# An antibody Fv against a viral KTSC domain

The surface covered by the binder is mostly β-strand, with aromatic and aliphatic side chains lying among acidic ones and loops at its margins. It belongs to a viral KTSC domain-containing protein.

Target sequence: MNKQEILNEFRKKQYFAFSFQKADGSVRYALGTNDNEYISKYWNPSKEGGYEEPEDVVRYFDVDANAWRSFRVDRFISMEPY

Starting Fv: VH: QVQLTESGPGLVAPSQSLSITCTVSGFSSTFYDDHWVRQPPGKGLEWLVVIHSNGQTNYNSALKSRLSISKDNSKSQVFLKMNSLQTDDTAMYYCARDIFLRYWGQGTTLTVSS VL: DIELTQSPATLSVTPGDSVSLSCRASQSVGFRLHWYQQKSHESPRLLIKYRDVLMSGIPSRFSGSGSGTDFTLSINSVETEDFGMYFCQQIKTLPGTFGGGTKLEIK

Residues marked HC or LC belong to the binder's heavy or light chain, and unmarked residues to the target. Numbering is sequential along each chain and follows no antibody scheme. All structures and binding changes are computed, and none is confirmed by measurement.

Initially, the heavy chain meets the strands around Tyr29 and from Ile77 to Glu80, while the light chain extends toward Leu31, Val63 and Asp64. Each candidate is made from, and compared with, the best design so far, called the reference.

## 1. HC Asp33→Glu and LC Arg32→Phe

HC Asp33, in CDR-H1, hydrogen-bonds to Tyr29 and Ser78. LC Arg32, in CDR-L1, forms a salt bridge with Asp64 and a hydrogen bond to the Tyr29 backbone.

Together, the mutations are predicted to favor complex formation strongly, and this candidate becomes the reference. The longer glutamate keeps both hydrogen bonds and also rests against Tyr29, while the phenyl ring lies across Tyr29, Ala30 and Leu31. Covering this nonpolar patch may outweigh the lost salt bridge, although neither mutation can be credited alone.

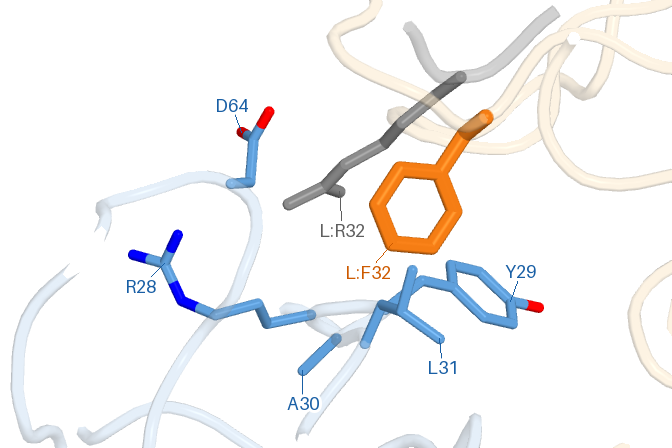
LC Arg32→Phe beside Tyr29, Ala30, Leu31 and Asp64, with the old side chain gray, the new one orange and target residues blue. These views use one predicted model apiece and draw its polar contacts as dashes; a bond that most other predictions lack is treated as absent in the text.

## 2. LC Ile91→Asn

LC Ile91, in CDR-L3, leans against Tyr29.

The binder bearing asparagine is expected to engage the target about as tightly as the reference, which stays in place. The amide only grazes Tyr29, suggesting that the isoleucine contact contributes little.

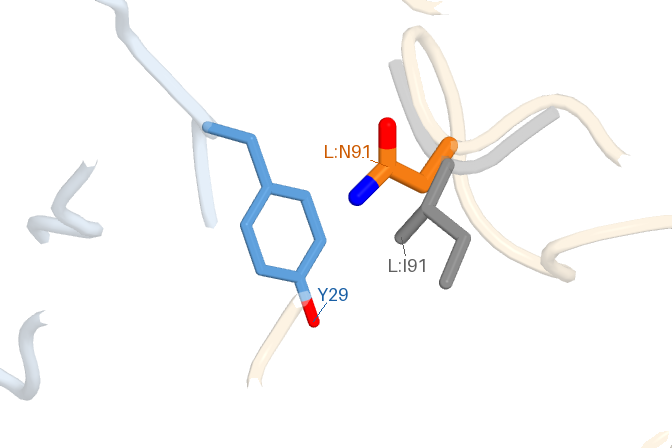
LC Ile91→Asn near Tyr29.

## 3. HC Asp98→Ser

HC Asp98, in CDR-H3, rests against Pro81, next to the acidic Glu80.

With serine introduced, predicted binding improves, and the mutation is carried forward. The hydroxyl hydrogen-bonds to Glu80, which also gains contact with HC Tyr32 and HC Ile99, including a hydrogen bond from the latter's backbone. Hydrogen bonds from HC Phe31 to Met79 and from HC Glu33 to Ser78 are lost. Replacing a negative charge with a neutral donor probably lets Glu80 settle against the loop.

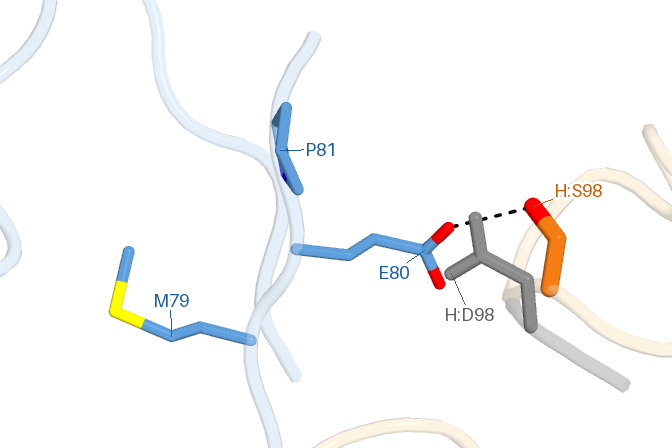
HC Asp98→Ser beside Met79, Glu80 and Pro81.

## 4. HC Arg102→Lys

HC Arg102, in CDR-H3, has no lasting contact with the target.

For the lysine variant, the computed strength of binding persists, and the reference is retained. Lysine preserves the charge and likewise stays clear of the target, so little change is unsurprising.

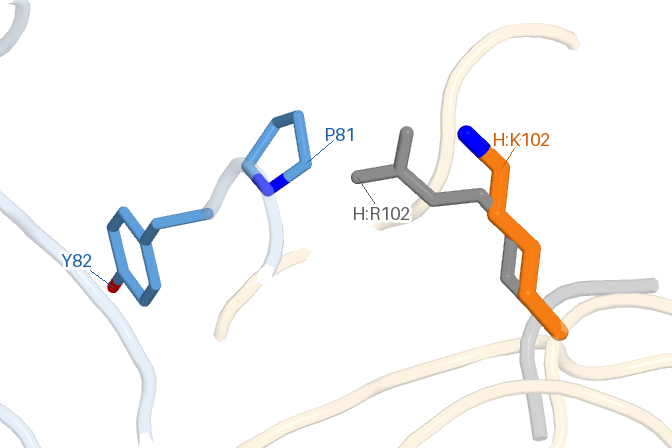
HC Arg102→Lys with Pro81 and Tyr82.

## 5. HC Ile99→Val

HC Ile99, in CDR-H3, nestles among Ala17, Phe18, Tyr29 and Glu80, and its backbone hydrogen-bonds to Glu80.

According to the structural model, valine decreases binding, so isoleucine stays. The shorter side chain still touches Tyr29 and Glu80 but no longer reaches Ala17 or Phe18, and the backbone hydrogen bond disappears. The likely cost is losing both kinds of interaction with nothing at this position to replace them.

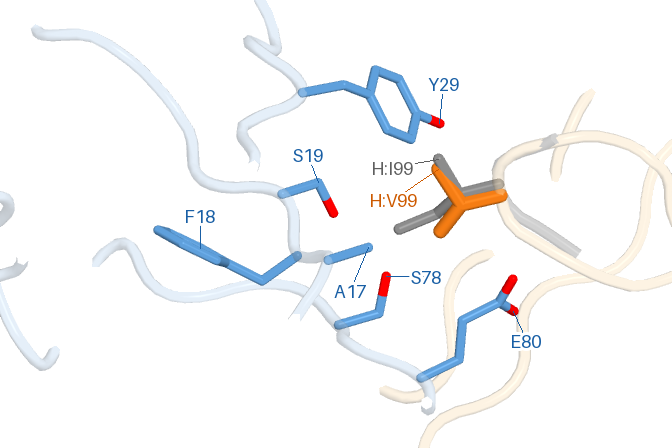
HC Ile99→Val among Ala17, Phe18, Tyr29 and Glu80.

## 6. LC Tyr50→Trp

In the reference, LC Tyr50 of CDR-L2 lies against the terminal Tyr82.

Tryptophan likely leaves complex formation essentially unaffected and is not adopted. The indole meets Ala17 and Leu31 instead of Tyr82, apparently trading one nonpolar contact surface for another of similar value.

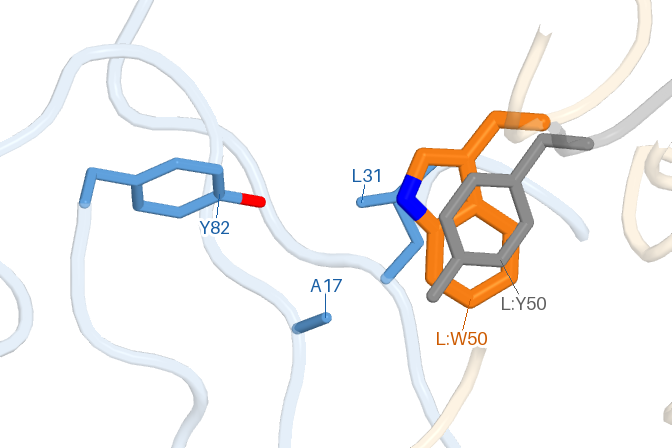
LC Tyr50→Trp with Ala17, Leu31 and Tyr82.

## 7. HC Asn54→Phe

HC Asn54, in CDR-H2, touches Ile77.

The binder bearing phenylalanine is modelled to hold the target about as tightly as the reference, which is kept. The ring finds Met1 in place of Ile77, and neighboring HC Ser53 loses its hydrogen bond to the Ile77 backbone. Gains and losses along this edge may cancel.

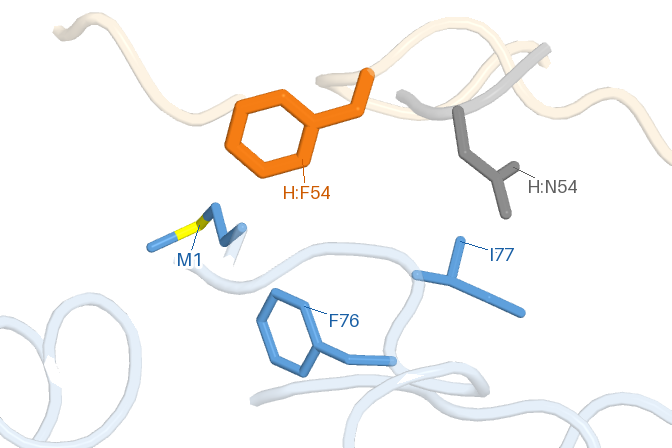
HC Asn54→Phe with Met1, Phe76 and Ile77.

## 8. LC Leu94→Met

LC Leu94, in CDR-L3, contacts Val27 and Tyr29.

If methionine is introduced, binding is expected to stay about the same, so leucine remains. Methionine gives up Val27 but keeps Tyr29, for which either nonpolar side chain seems an adequate partner.

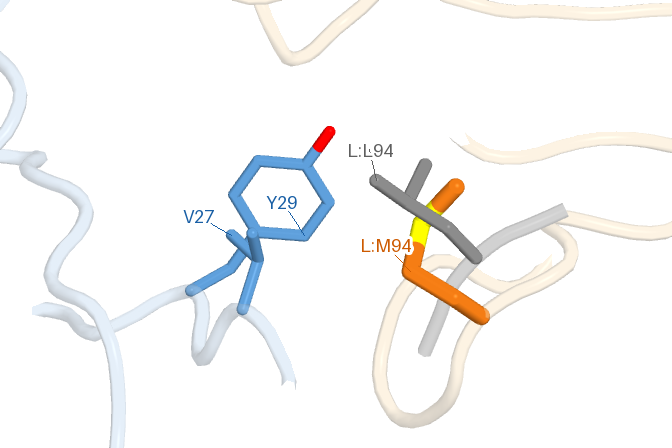
LC Leu94→Met beside Val27 and Tyr29.

## 9. LC Ile91→Tyr

LC Ile91 still rests on Tyr29 in the reference.

For the tyrosine variant, the predicted strength of binding shrinks, and the mutation is set aside. The new side chain both touches Tyr29 and hydrogen-bonds to it, yet HC Tyr32 and HC Ile99 lose their hold on Glu80. Since the smaller asparagine is tolerated, the ring's bulk may be disturbing the heavy chain's fit. A local hydrogen bond can come at a price elsewhere.

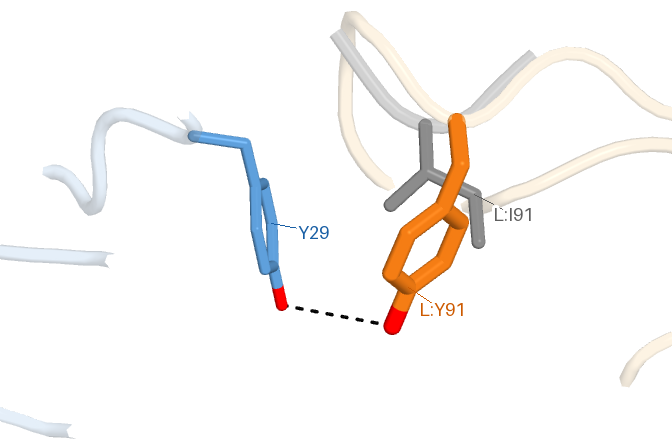
LC Ile91→Tyr beside Tyr29.

## 10. HC Gln56→Leu and HC Ile99→Ser

HC Gln56, in CDR-H2, only brushes Gln21 and Ile77. HC Ile99 contacts Ala17, Phe18, Tyr29 and Glu80, bonding to the last through its backbone.

According to the structural model, the pair leaves binding about unchanged, and neither mutation is kept. Leucine settles against Gln21. Serine loses Ala17 and Phe18, as valine does, but retains the backbone hydrogen bond to Glu80 and adds one from its hydroxyl. These polar interactions may offset the lost packing, though the leucine could also be compensating.

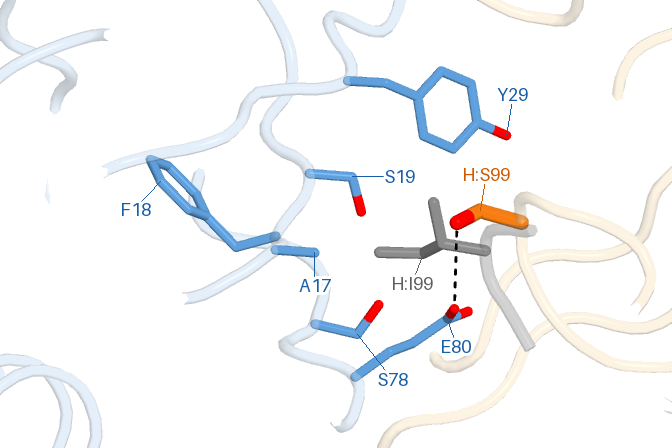
HC Ile99→Ser among Ala17, Phe18, Tyr29 and Glu80.

## 11. HC Ser98→Asp and LC Phe32→His

HC Ser98 hydrogen-bonds to Glu80, while LC Phe32 now lies against Tyr29, Ala30 and Asp64.

The combination likely disfavors complex formation, and the reference stands. Histidine preserves the ring's contacts and adds hydrogen bonds to Asp64 and the Tyr29 backbone. Aspartate returns to Pro81, and Glu80 loses its interactions with HC positions 32, 98 and 99. This reverses the gains of candidate 3, so aspartate probably accounts for at least part of the decline. The effect of histidine alone is unknown.

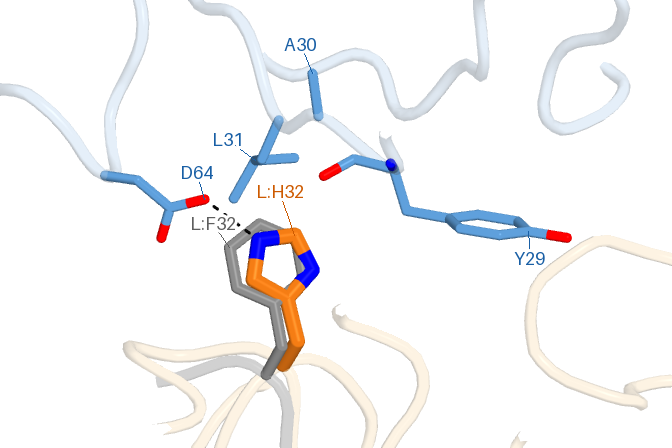
LC Phe32→His beside Tyr29, Ala30, Leu31 and Asp64.

## 12. HC Ser98→Asn

The hydroxyl of HC Ser98 is hydrogen-bonded to Glu80.

The binder bearing asparagine is predicted to engage the target about as tightly as the reference, so serine is retained. The amide also hydrogen-bonds to Glu80 and lies against it. Because asparagine is close to aspartate in size, the preference here appears to be for a neutral donor over a negative charge.

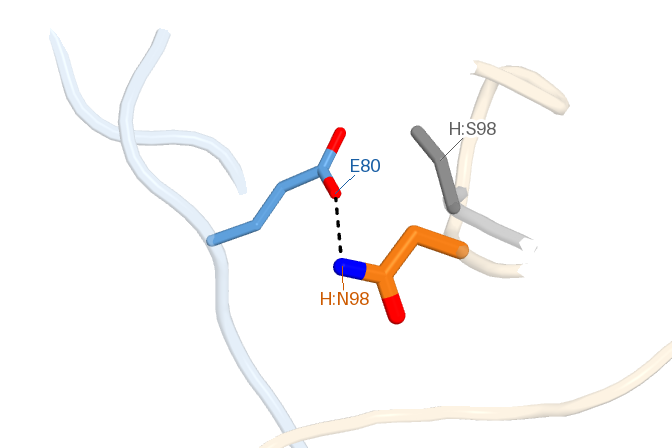
HC Ser98→Asn beside Glu80.

## 13. LC Phe31→Ile

LC Phe31, in CDR-L1, contacts Leu31, Val63 and Asp64 of the target.

With isoleucine introduced, computed binding improves, making this candidate the reference. All those contacts survive, and the residue's backbone now hydrogen-bonds to Asp64, although LC Lys92 loses a salt bridge with that aspartate. The more compact side chain may let the backbone approach Asp64 while still covering the nonpolar patch.

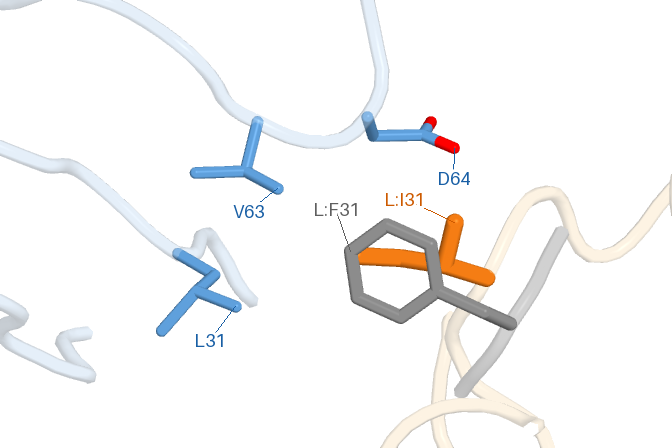
LC Phe31→Ile beside the target's Leu31, Val63 and Asp64.

## 14. HC Ile99→Leu

HC Ile99 remains against Ala17, Phe18, Tyr29 and Glu80, with its backbone bonded to Glu80.

For the leucine variant, the modelled strength of binding holds steady, and the reference is unchanged. Leucine reproduces all these interactions, so branching seems to matter little when they are preserved. The Glu80 backbone hydrogen bond is common to isoleucine, leucine and serine at this position, and missing with valine.

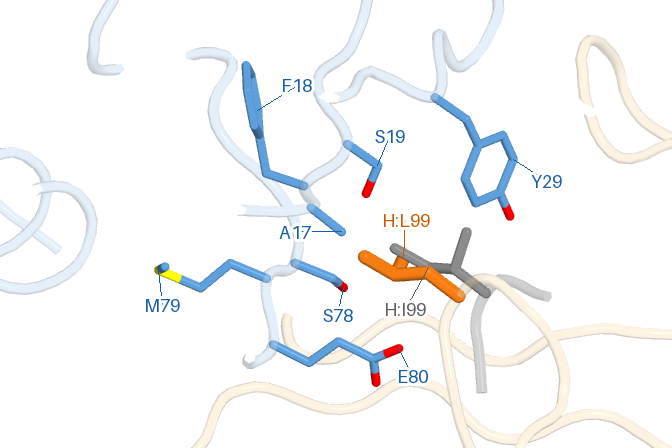
HC Ile99→Leu among Ala17, Phe18, Tyr29 and Glu80.

## 15. HC Ser98→Trp and LC Phe32→Ala

HC Ser98 donates a hydrogen bond to Glu80, and LC Phe32 covers Tyr29, Ala30 and Asp64.

According to the structural model, these mutations greatly decrease binding, and both are discarded. Alanine makes no sustained contact. Tryptophan spreads over Met79, Glu80 and Pro81 and hydrogen-bonds to the Met79 backbone, but the hydrogen bonds from HC positions 98 and 99 to Glu80 vanish. Uncovering one site and crowding the other could both contribute, and their shares cannot be separated.

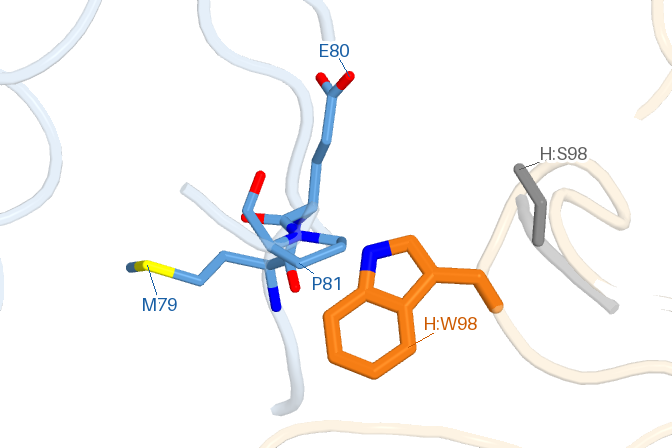
HC Ser98→Trp beside Met79, Glu80 and Pro81.

## What this target asks of a binder

The best design is candidate 13, which carries HC Asp33→Glu, HC Asp98→Ser, LC Phe31→Ile and LC Arg32→Phe. Its interface is modelled with confidence, and its predicted binding is far stronger than that of the starting Fv.

Final Fv: VH: QVQLTESGPGLVAPSQSLSITCTVSGFSSTFYEDHWVRQPPGKGLEWLVVIHSNGQTNYNSALKSRLSISKDNSKSQVFLKMNSLQTDDTAMYYCARSIFLRYWGQGTTLTVSS VL: DIELTQSPATLSVTPGDSVSLSCRASQSVGIFLHWYQQKSHESPRLLIKYRDVLMSGIPSRFSGSGSGTDFTLSINSVETEDFGMYFCQQIKTLPGTFGGGTKLEIK

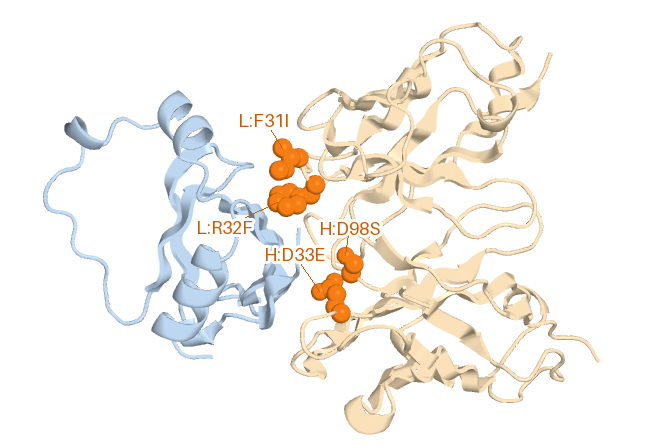
The final complex, with the target pale blue, the binder pale orange and side chains that differ from the start shown as orange spheres.

The predictions favor enclosing Tyr29, with a hydrogen-bonding glutamate at HC 33 and a phenyl ring at LC 32, a benefit established only for the pair. Near Glu80, they favor a small neutral donor, serine or asparagine, at HC 98. Isoleucine or leucine suits HC 99, reaching Ala17 and Phe18 while the backbone bonds to Glu80. At LC 31, isoleucine is preferred to phenylalanine, combining nonpolar contact with a backbone hydrogen bond to Asp64.

The substitutions tried at HC 54, HC 102, LC 50 and LC 94 make little predicted difference. The models argue against aspartate at HC 98, valine at HC 99, tyrosine at LC 91, and tryptophan at HC 98 combined with alanine at LC 32. Each of these loses the hydrogen bond between the HC 99 backbone and Glu80, making it the interaction the predictions most consistently favor preserving.